# Editing a minibinder against a DUF309 protein

The starting design is an 80-residue helical minibinder that rests its second and third helices against a DUF309 domain-containing protein from Bacteroidota. All structures and binding outcomes here are computed, not measured.

Target sequence: MTDHSELSDVKFEKMFEKGDLPPSLFSHEAHLRLAWLYIKKYGQEKAAEKICKEIKQFDHLHGKGDKFNITVSVAAIKMVDHFIKKSESNDFYTFIKKFSRLKSDFKELLYQHYNLDIFSNKEAKTSFIEPDLLPFD

Starting binder: MEVEEVARLLQEAEDRYEELGDERMKNYVKKILNVFRKGGHTPAGRDKVRRMLEYLPMDKIEDEEVRELIRRILALLRRM

The two are predicted to dock like this:
Amino acid sequence: MTDHSELSDVKFEKMFEKGDLPPSLFSHEAHLRLAWLYIKKYGQEKAAEKICKEIKQFDHLHGKGDKFNITVSVAAIKMVDHFIKKSESNDFYTFIKKFSRLKSDFKELLYQHYNLDIFSNKEAKTSFIEPDLLPFD
Amino acid sequence: MEVEEVARLLQEAEDRYEELGDERMKNYVKKILNVFRKGGHTPAGRDKVRRMLEYLPMDKIEDEEVRELIRRILALLRRM
Repeated sequence: MTDHSELSDVKFEKMFEKGDLPPSLFSHEAHLRLAWLYIKKYGQEKAAEKICKEIKQFDHLHGKGDKFNITVSVAAIKMVDHFIKKSESNDFYTFIKKFSRLKSDFKELLYQHYNLDIFSNKEAKTSFIEPDLLPFD
Repeated sequence: MEVEEVARLLQEAEDRYEELGDERMKNYVKKILNVFRKGGHTPAGRDKVRRMLEYLPMDKIEDEEVRELIRRILALLRRM
């Protein structure tokens, strides 16, 4: 298995939640897929809570447990939801093709909301910091 | 002339947000203006600014004067 797209949504979610998803399949696009699925299922607030808990657990299981960043994770959820509300899509691949900036320009989008360097900021890693530029809608 | 007009309209939008007391949006518009002053003489730089402005949730911008300024800026950028 060489890419997360070979898994159905149901299998992808189940494997991630069980900790059985190989880390090599949990690419940037796979992170966006998870965000999209959870927002569609639970709404933005519950998706953010669930993603923060479960990605932290995944990173701990398969990594050092020190790469998780709460502010980046919550910001990603909010940005994905922004684009969901901009145009309806029936599946993730239609969505991400339409809004490919989430893949190609993720940091650029993030830096429209933050002047602060949230990737290196210690407080940003452990708690959500509100944007100091464009608020999330 | 159009480059200078875009910069002027962006400056007006920044000033409007300062007048409204919206520090975050003032700083955001200031960032857009700085990007435009740096690269607005090239098609790539103008395209970047246009994409930044198109990202804005226009239906969440309550001030009609700001919405009108953004619409005018986008119209100019699309012609250039």

From the binder's helix 2, R24, M25 and Y28 lie along the target's P131–P135 loop, while K31 hydrogen-bonds to the backbone of target Y111. From helix 3, Y55 nestles among target H82, F83, L109, Q112, H113 and L134, and hydrogen-bonds to H113. Nearby, binder M52 meets target Q112, and binder R51 lies against target R101 while forming a salt bridge with target D105. In the loop that follows, binder L56 and P57 touch target L134 and D137, respectively.

Each candidate edits the binder and is compared with the parent, the best design so far.

## Y28F + K48N + Y55H

The first candidate, Y28F + K48N + Y55H, is expected to be a far weaker binder. It has no reliable pose, so only the old contacts can guide us. Y28F removes a hydroxyl beside target Q112, K48N alters a residue that grazes target E108, and Y55H puts a smaller, more polar ring into the pocket by target F83 and L109. The pocket edit is a plausible cause, but the three effects cannot be separated here.

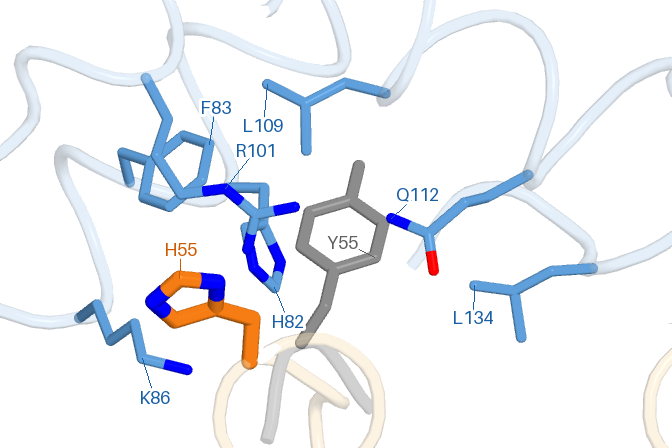
Y55H laid onto the parent's pose near target H82, F83, L109 and Q112, with the old side chain gray, the new one orange and target residues blue. These views use one predicted model apiece and draw its polar contacts as dashes; only those that persist from model to model count as bonds in the text.

## M25K + Y28R + L56K

Together, M25K + Y28R + L56K are computed to be highly unfavorable, and no dependable pose emerges. In the parent, all three positions touch target L134. Surrounding a leucine with positive charges probably exchanges good hydrophobic packing for groups that would rather stay in water.

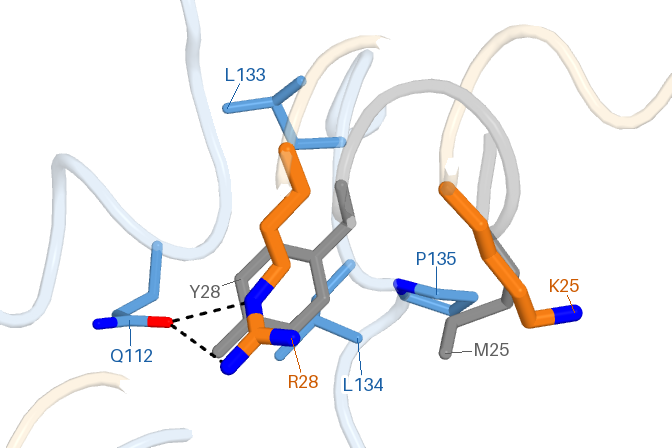
Y28R and M25K beside target Q112, L133, L134 and P135.

## M52K + Y55N + P57T

With M52K + Y55N + P57T, the design is expected to be a much weaker binder, and its placement is uncertain. M52K adds charge by target Q112, Y55N takes the aromatic ring out of the pocket, and P57T replaces a rigid residue next to target D137. Any of these could contribute, though asparagine seems too small to cover the surface that tyrosine does.

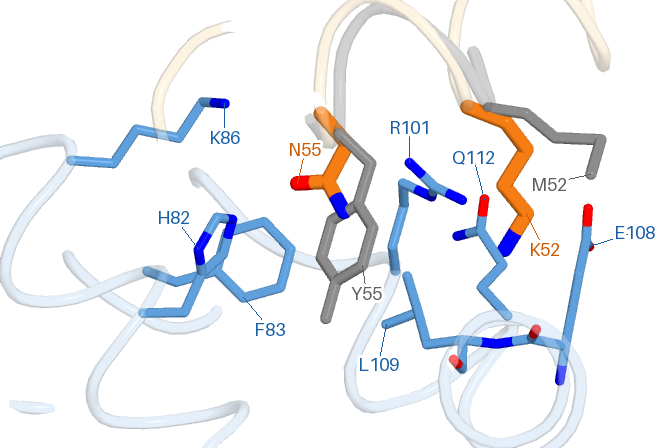
Y55N and M52K laid onto the parent's pose near target H82, F83, L109 and Q112.

## Y28F

On its own, Y28F is computed to be favorable. The ring still lies against target Q112, L133 and L134. Its hydrogen bond to Q112 goes with the hydroxyl, and a backbone hydrogen bond appears between binder M52 and that same glutamine. A plain nonpolar ring seems to suit this leucine-lined spot, perhaps leaving Q112 free to take another partner.

This candidate becomes the parent. It also suggests that the first candidate's trouble comes from K48N, Y55H or both.

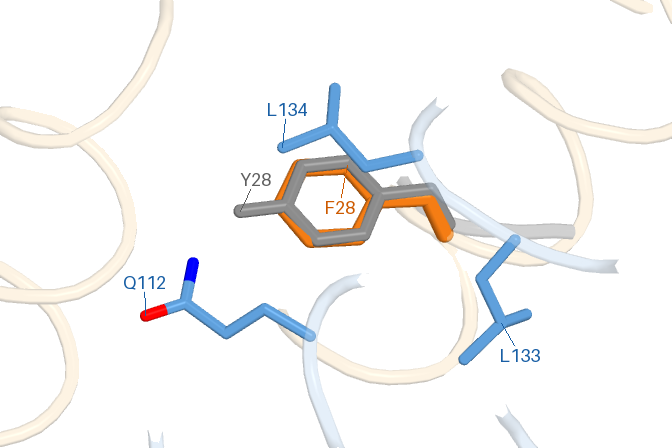
Y28F against target Q112, L133 and L134.

## R24N

R24N is expected to leave binding about the same. Asparagine keeps the hydrogen bond to the backbone of target P131 and the contacts with D132 and L133. It no longer reaches target P135, but adds a hydrogen bond to the L133 backbone. A short polar side chain apparently serves this loop as well as a long one. The parent keeps R24.

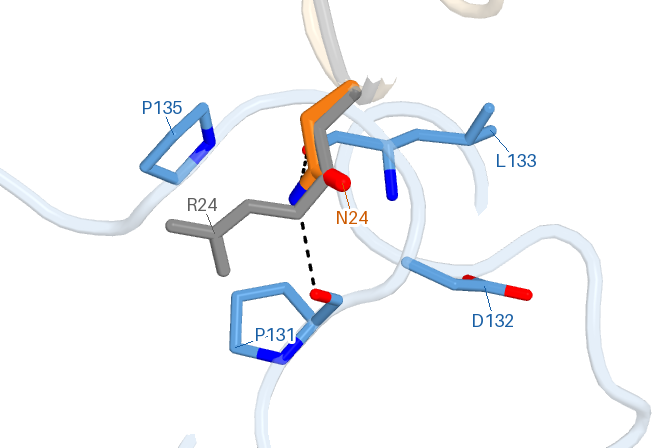
R24N beside target P131, D132, L133 and P135.

## L56K

The L56K candidate is expected to be a weaker binder. Lysine still touches target L134, but binder F28 loses contact with target L133, and the backbone hydrogen bonds from binder R51 to target R101 and binder M52 to target Q112 disappear. A charge beside L134 may unsettle the surrounding fit.

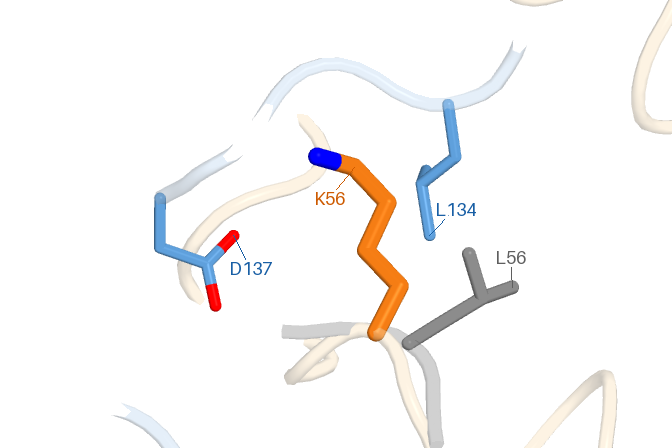
L56K near target L134 and D137.

## R24V + M25Y + N27L

The combination R24V + M25Y + N27L is computed to be strongly unfavorable. Valine cannot make the hydrogen bond to the backbone of target P131, and it keeps only the L133 contact. Y25 retains methionine's partners, target L134 and P135, while L27 turns a glancing contact with L133 into a fuller one.

Elsewhere, binder K48 settles against target E108, but binder F28 loses L133 and binder Y55 loses a backbone hydrogen bond to target H82. More hydrophobic surface is evidently not enough, although no single edit can be blamed.

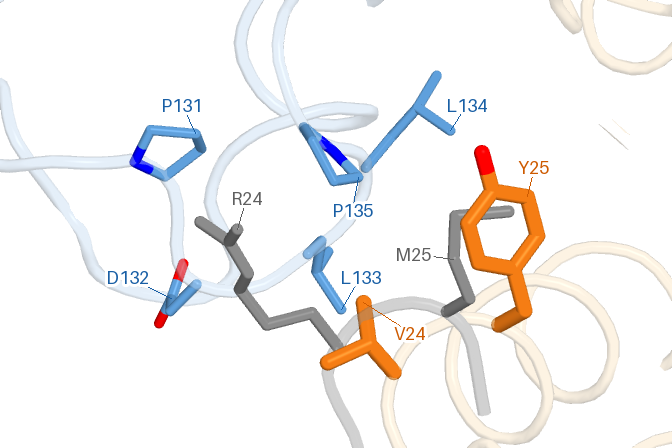
R24V and M25Y along the target loop from P131 to P135.

## M25R

M25R is expected to make a far weaker binder. Methionine rests on both target L134 and P135, whereas arginine keeps only P135. The contact between binder F28 and target L133 also goes, as does the hydrogen bond between binder M52 and target Q112. A charged tip is probably a poor match for this nonpolar patch.

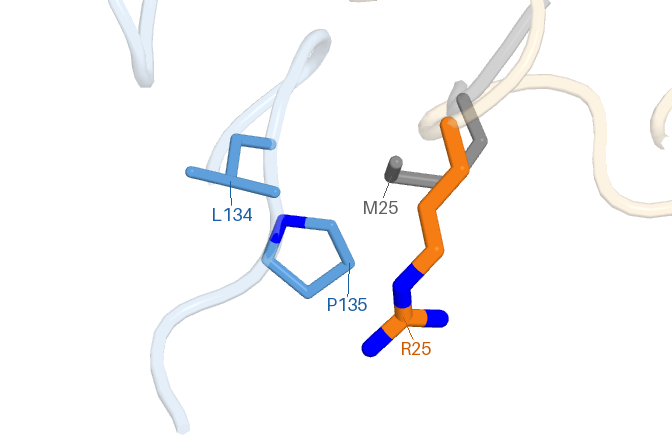
M25R beside target L134 and P135.

## M25V

Shortening the same residue with M25V is computed to be very unfavorable. Valine only brushes target L134 and P135, and the backbone hydrogen bonds from binder M52 to target Q112 and binder Y55 to target H82 are lost. Being nonpolar does not suffice here: the position seems to need methionine's reach and flexibility too.

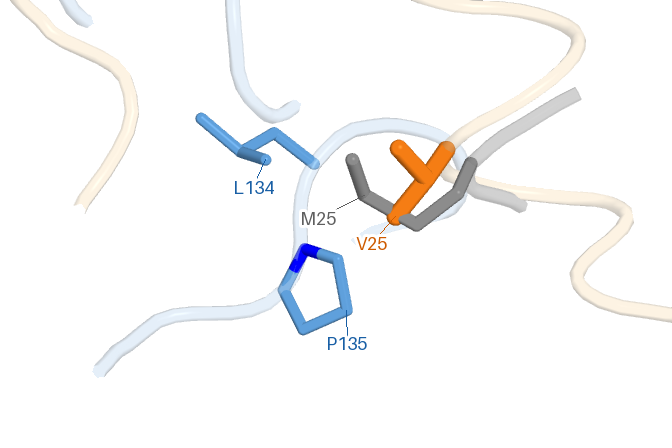
M25V facing target L134 and P135.

## R51G

R51G is computed to be roughly neutral. In the current parent, the arginine forms a salt bridge with target E108 and lies against target R101, a like charge. Glycine gives up both and keeps only the backbone hydrogen bond to R101. The lost attraction and the relieved repulsion may cancel, or the side chain may simply contribute little. The parent is unchanged.

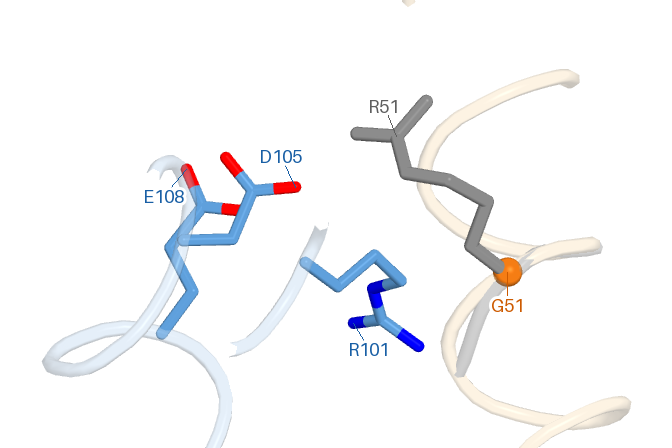
R51G near target R101, D105 and E108.

## R51M + M52Q + K60V

A much weaker binder is expected from R51M + M52Q + K60V. M51 keeps the packing and backbone hydrogen bond with target R101 but drops the E108 salt bridge, and Q52 preserves methionine's interactions with target Q112. V60 rests on target P135 and D137, where lysine only skims D137. These contacts do not explain so large a loss, especially since glycine is tolerated at position 51.

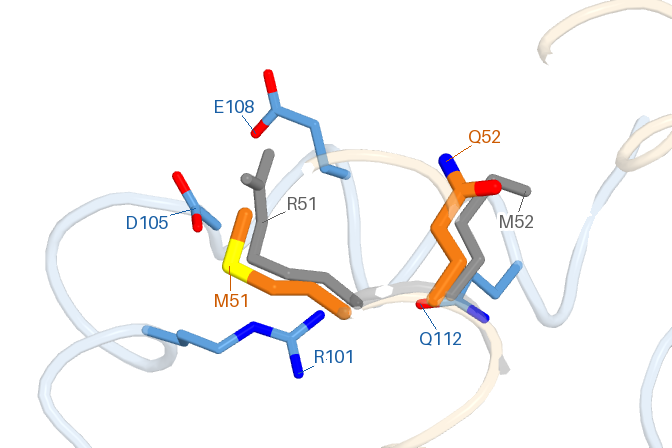
R51M and M52Q near target R101, D105, E108 and Q112.

## K31D

The single edit K31D is computed to be highly unfavorable, leaving no trustworthy pose. In the parent, lysine donates a hydrogen bond to the backbone of target Y111. Aspartate is shorter, cannot donate that bond and would bring a negative charge toward a carbonyl oxygen. This small polar contact may be an important anchor, though the charge reversal could also do harm of its own.

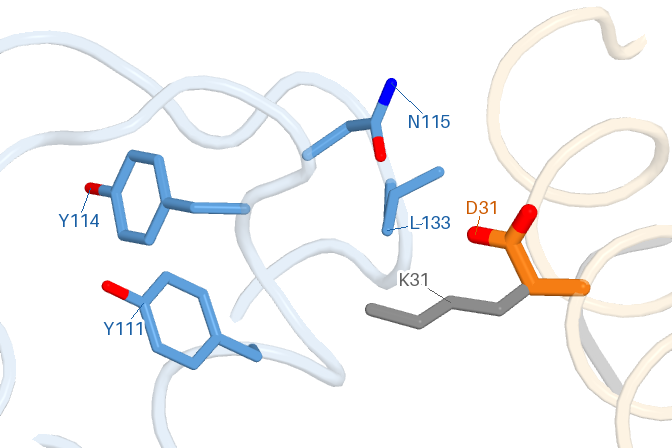
K31D laid onto the parent's pose near target Y111, Y114, N115 and L133.

## A13V + R24N + L56V

The A13V + R24N + L56V candidate is expected to be a stronger binder. V13, in helix 1, makes no lasting contact with the target, just like the alanine before it. N24 keeps the hydrogen bond to the backbone of target P131 and touches D132 and L133, though no longer P135. V56 holds leucine's contact with target L134. Binder K60 now rests on target D137, while binder Y55 gives up its backbone hydrogen bond to target H82.

R24N alone is neutral, so the gain may come from either valine or from the combination. All three edits carry forward into the new parent.

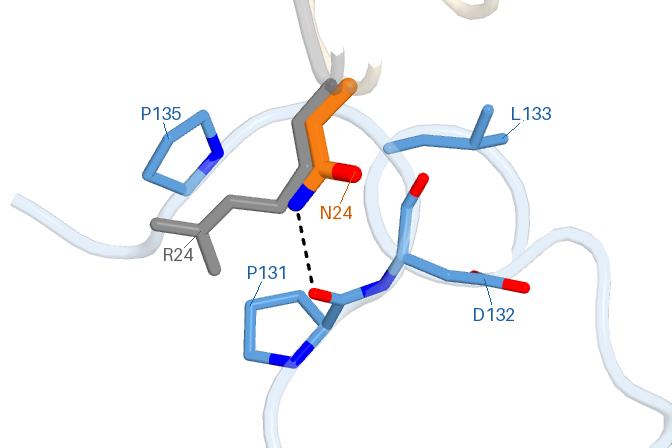
R24N beside target P131, D132, L133 and P135.

## N24S + M25Y + K48R

N24S + M25Y + K48R is computed to be strongly unfavorable. Serine loses the hydrogen bond to the backbone of target P131 and only skims L133 and P135. Y25 still meets target L134 and P135, and R48 stays as marginal to target E108 as lysine is. Like the earlier R24V + M25Y + N27L, this candidate both loses the P131 bond and puts a bulky ring at position 25, so either could be responsible.

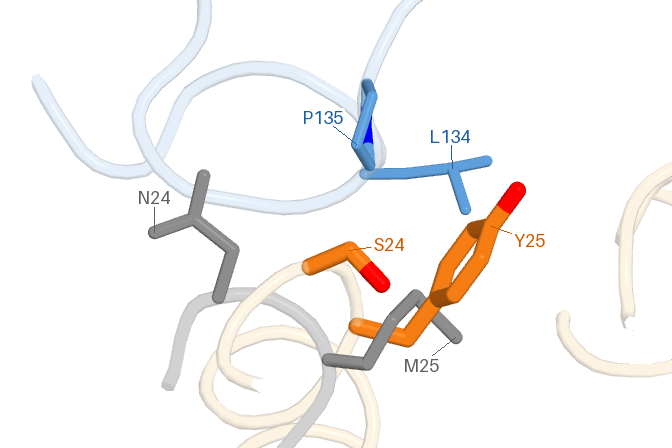
N24S and M25Y near target L134 and P135, with the parent laid onto the new pose.

## E54I

With E54I, the design is expected to be a weaker binder. The helix 3 glutamate lies just within reach of target K86, and isoleucine only grazes K86 and R101. Binder N24 gains a hydrogen bond to the backbone of target L133, but binder M52 loses its own to target Q112. An acidic residue may suit this positively charged rim better, even without close contact.

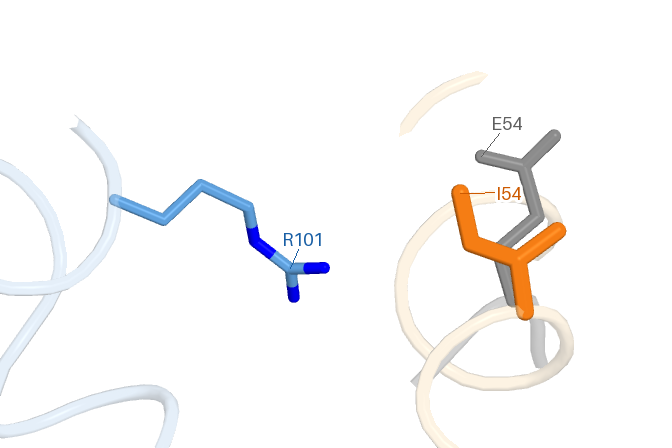
E54I near target R101.

## R51Q + D59H + K60Q

The edits R51Q + D59H + K60Q are computed to be unfavorable. Q51 stays against target R101 and relieves the like-charge pairing, but loses the backbone hydrogen bond. Position 59 has no stable target contact before or after, and Q60 still touches target D137, now without a complementary charge. Binder N24 again picks up a bond to the target L133 backbone. The lost R101 bond or the lost charge at position 60 might account for the decline.

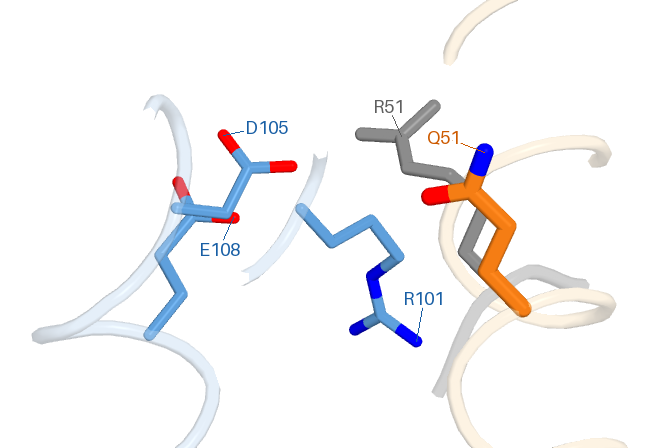
R51Q near target R101, D105 and E108.

## Y55W

Enlarging the pocket residue with Y55W is expected to give a far weaker binder. Tryptophan keeps tyrosine's partners, target H82, F83, L109, Q112, H113 and L134, including the hydrogen bond to H113. The losses lie next door, where binder M52 gives up its hydrogen bond to target Q112 and binder P57 leaves target D137. The larger ring may fit only by displacing its neighbors.

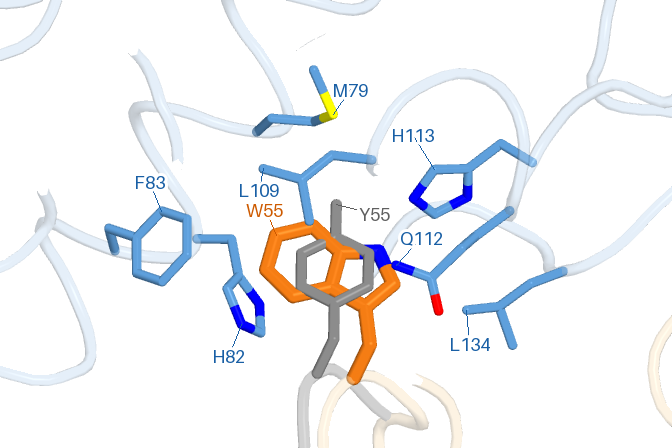
Y55W among target M79, H82, F83, L109, Q112, H113 and L134.

## E2S + P43A + R51Q

Little change in binding is expected from E2S + P43A + R51Q. Positions 2 and 43, in helices 1 and 3, make no persistent target contact in either form. This time Q51 keeps both the packing and the backbone hydrogen bond with target R101, and binder E54 gains a backbone hydrogen bond to target K86. Glutamine therefore seems acceptable at position 51, which casts suspicion on D59H or K60Q in the earlier combination. The parent stays.

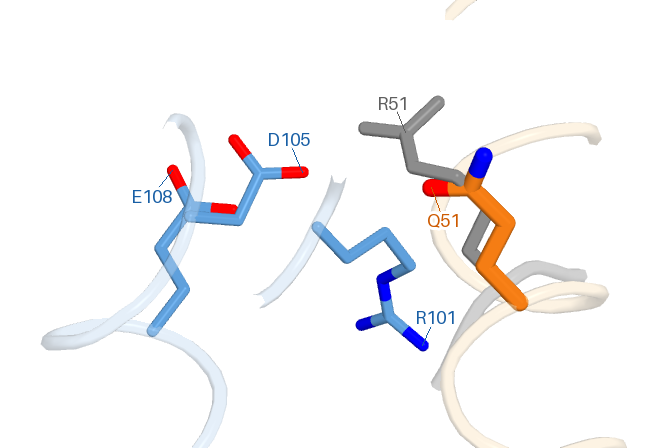
R51Q beside target R101, D105 and E108.

## M52Q

M52Q is computed to be about neutral and is not carried forward. Glutamine is similar in length to methionine, and it keeps both the packing and the backbone hydrogen bond with target Q112. That tolerance points toward K60V, or an interplay of edits, as the problem in R51M + M52Q + K60V.

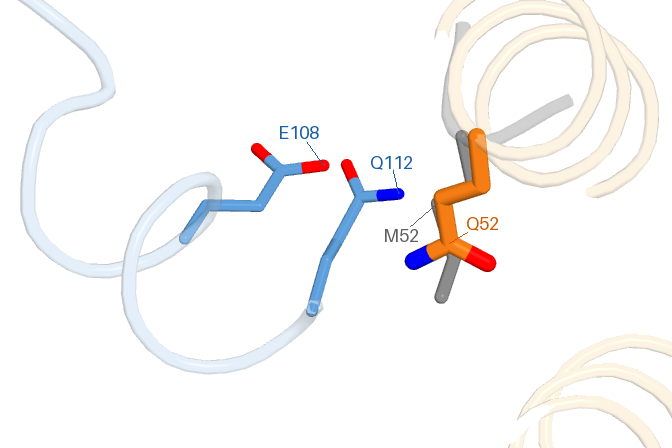
M52Q near target E108 and Q112.

## The final design

The best design overall carries A13V + R24N + Y28F + L56V. It is expected to be a stronger binder than the starting design, and its interface is predicted with confidence.

Final binder: MEVEEVARLLQEVEDRYEELGDENMKNFVKKILNVFRKGGHTPAGRDKVRRMLEYVPMDKIEDEEVRELIRRILALLRRM

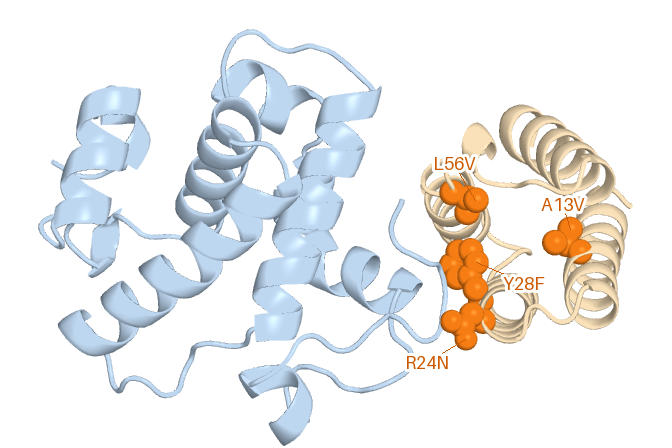
The whole final complex, with the target pale blue, the binder pale orange and the side chains that differ from the start as orange spheres.

## What this target wants from a binder

The predictions favor a closely fitted nonpolar surface around target L133, L134 and P135. On the binder, that means methionine at 25, phenylalanine at 28 and a hydrophobic residue such as valine or leucine at 56. Tyrosine is the preferred residue at 55, where it occupies the pocket by target H82, F83 and L109 and hydrogen-bonds to H113.

Around this core, the predictions favor side chains that donate hydrogen bonds to the target's backbone: lysine at 31 for Y111, and asparagine or arginine at 24 for P131. Glutamate at 54 looks worth keeping near target K86. So does lysine at 60 near target D137, although that position is never edited alone. Binder positions 51 and 52 are more forgiving, perhaps because their hydrogen bonds to target R101 and Q112 involve backbone atoms.

The predictions argue against positive charge on the L134 patch, a short side chain at 25, an acid at 31 and a larger ring at 55. Smaller polar residues at 55 and tyrosine at 25 also fare poorly, though they appear only alongside other edits.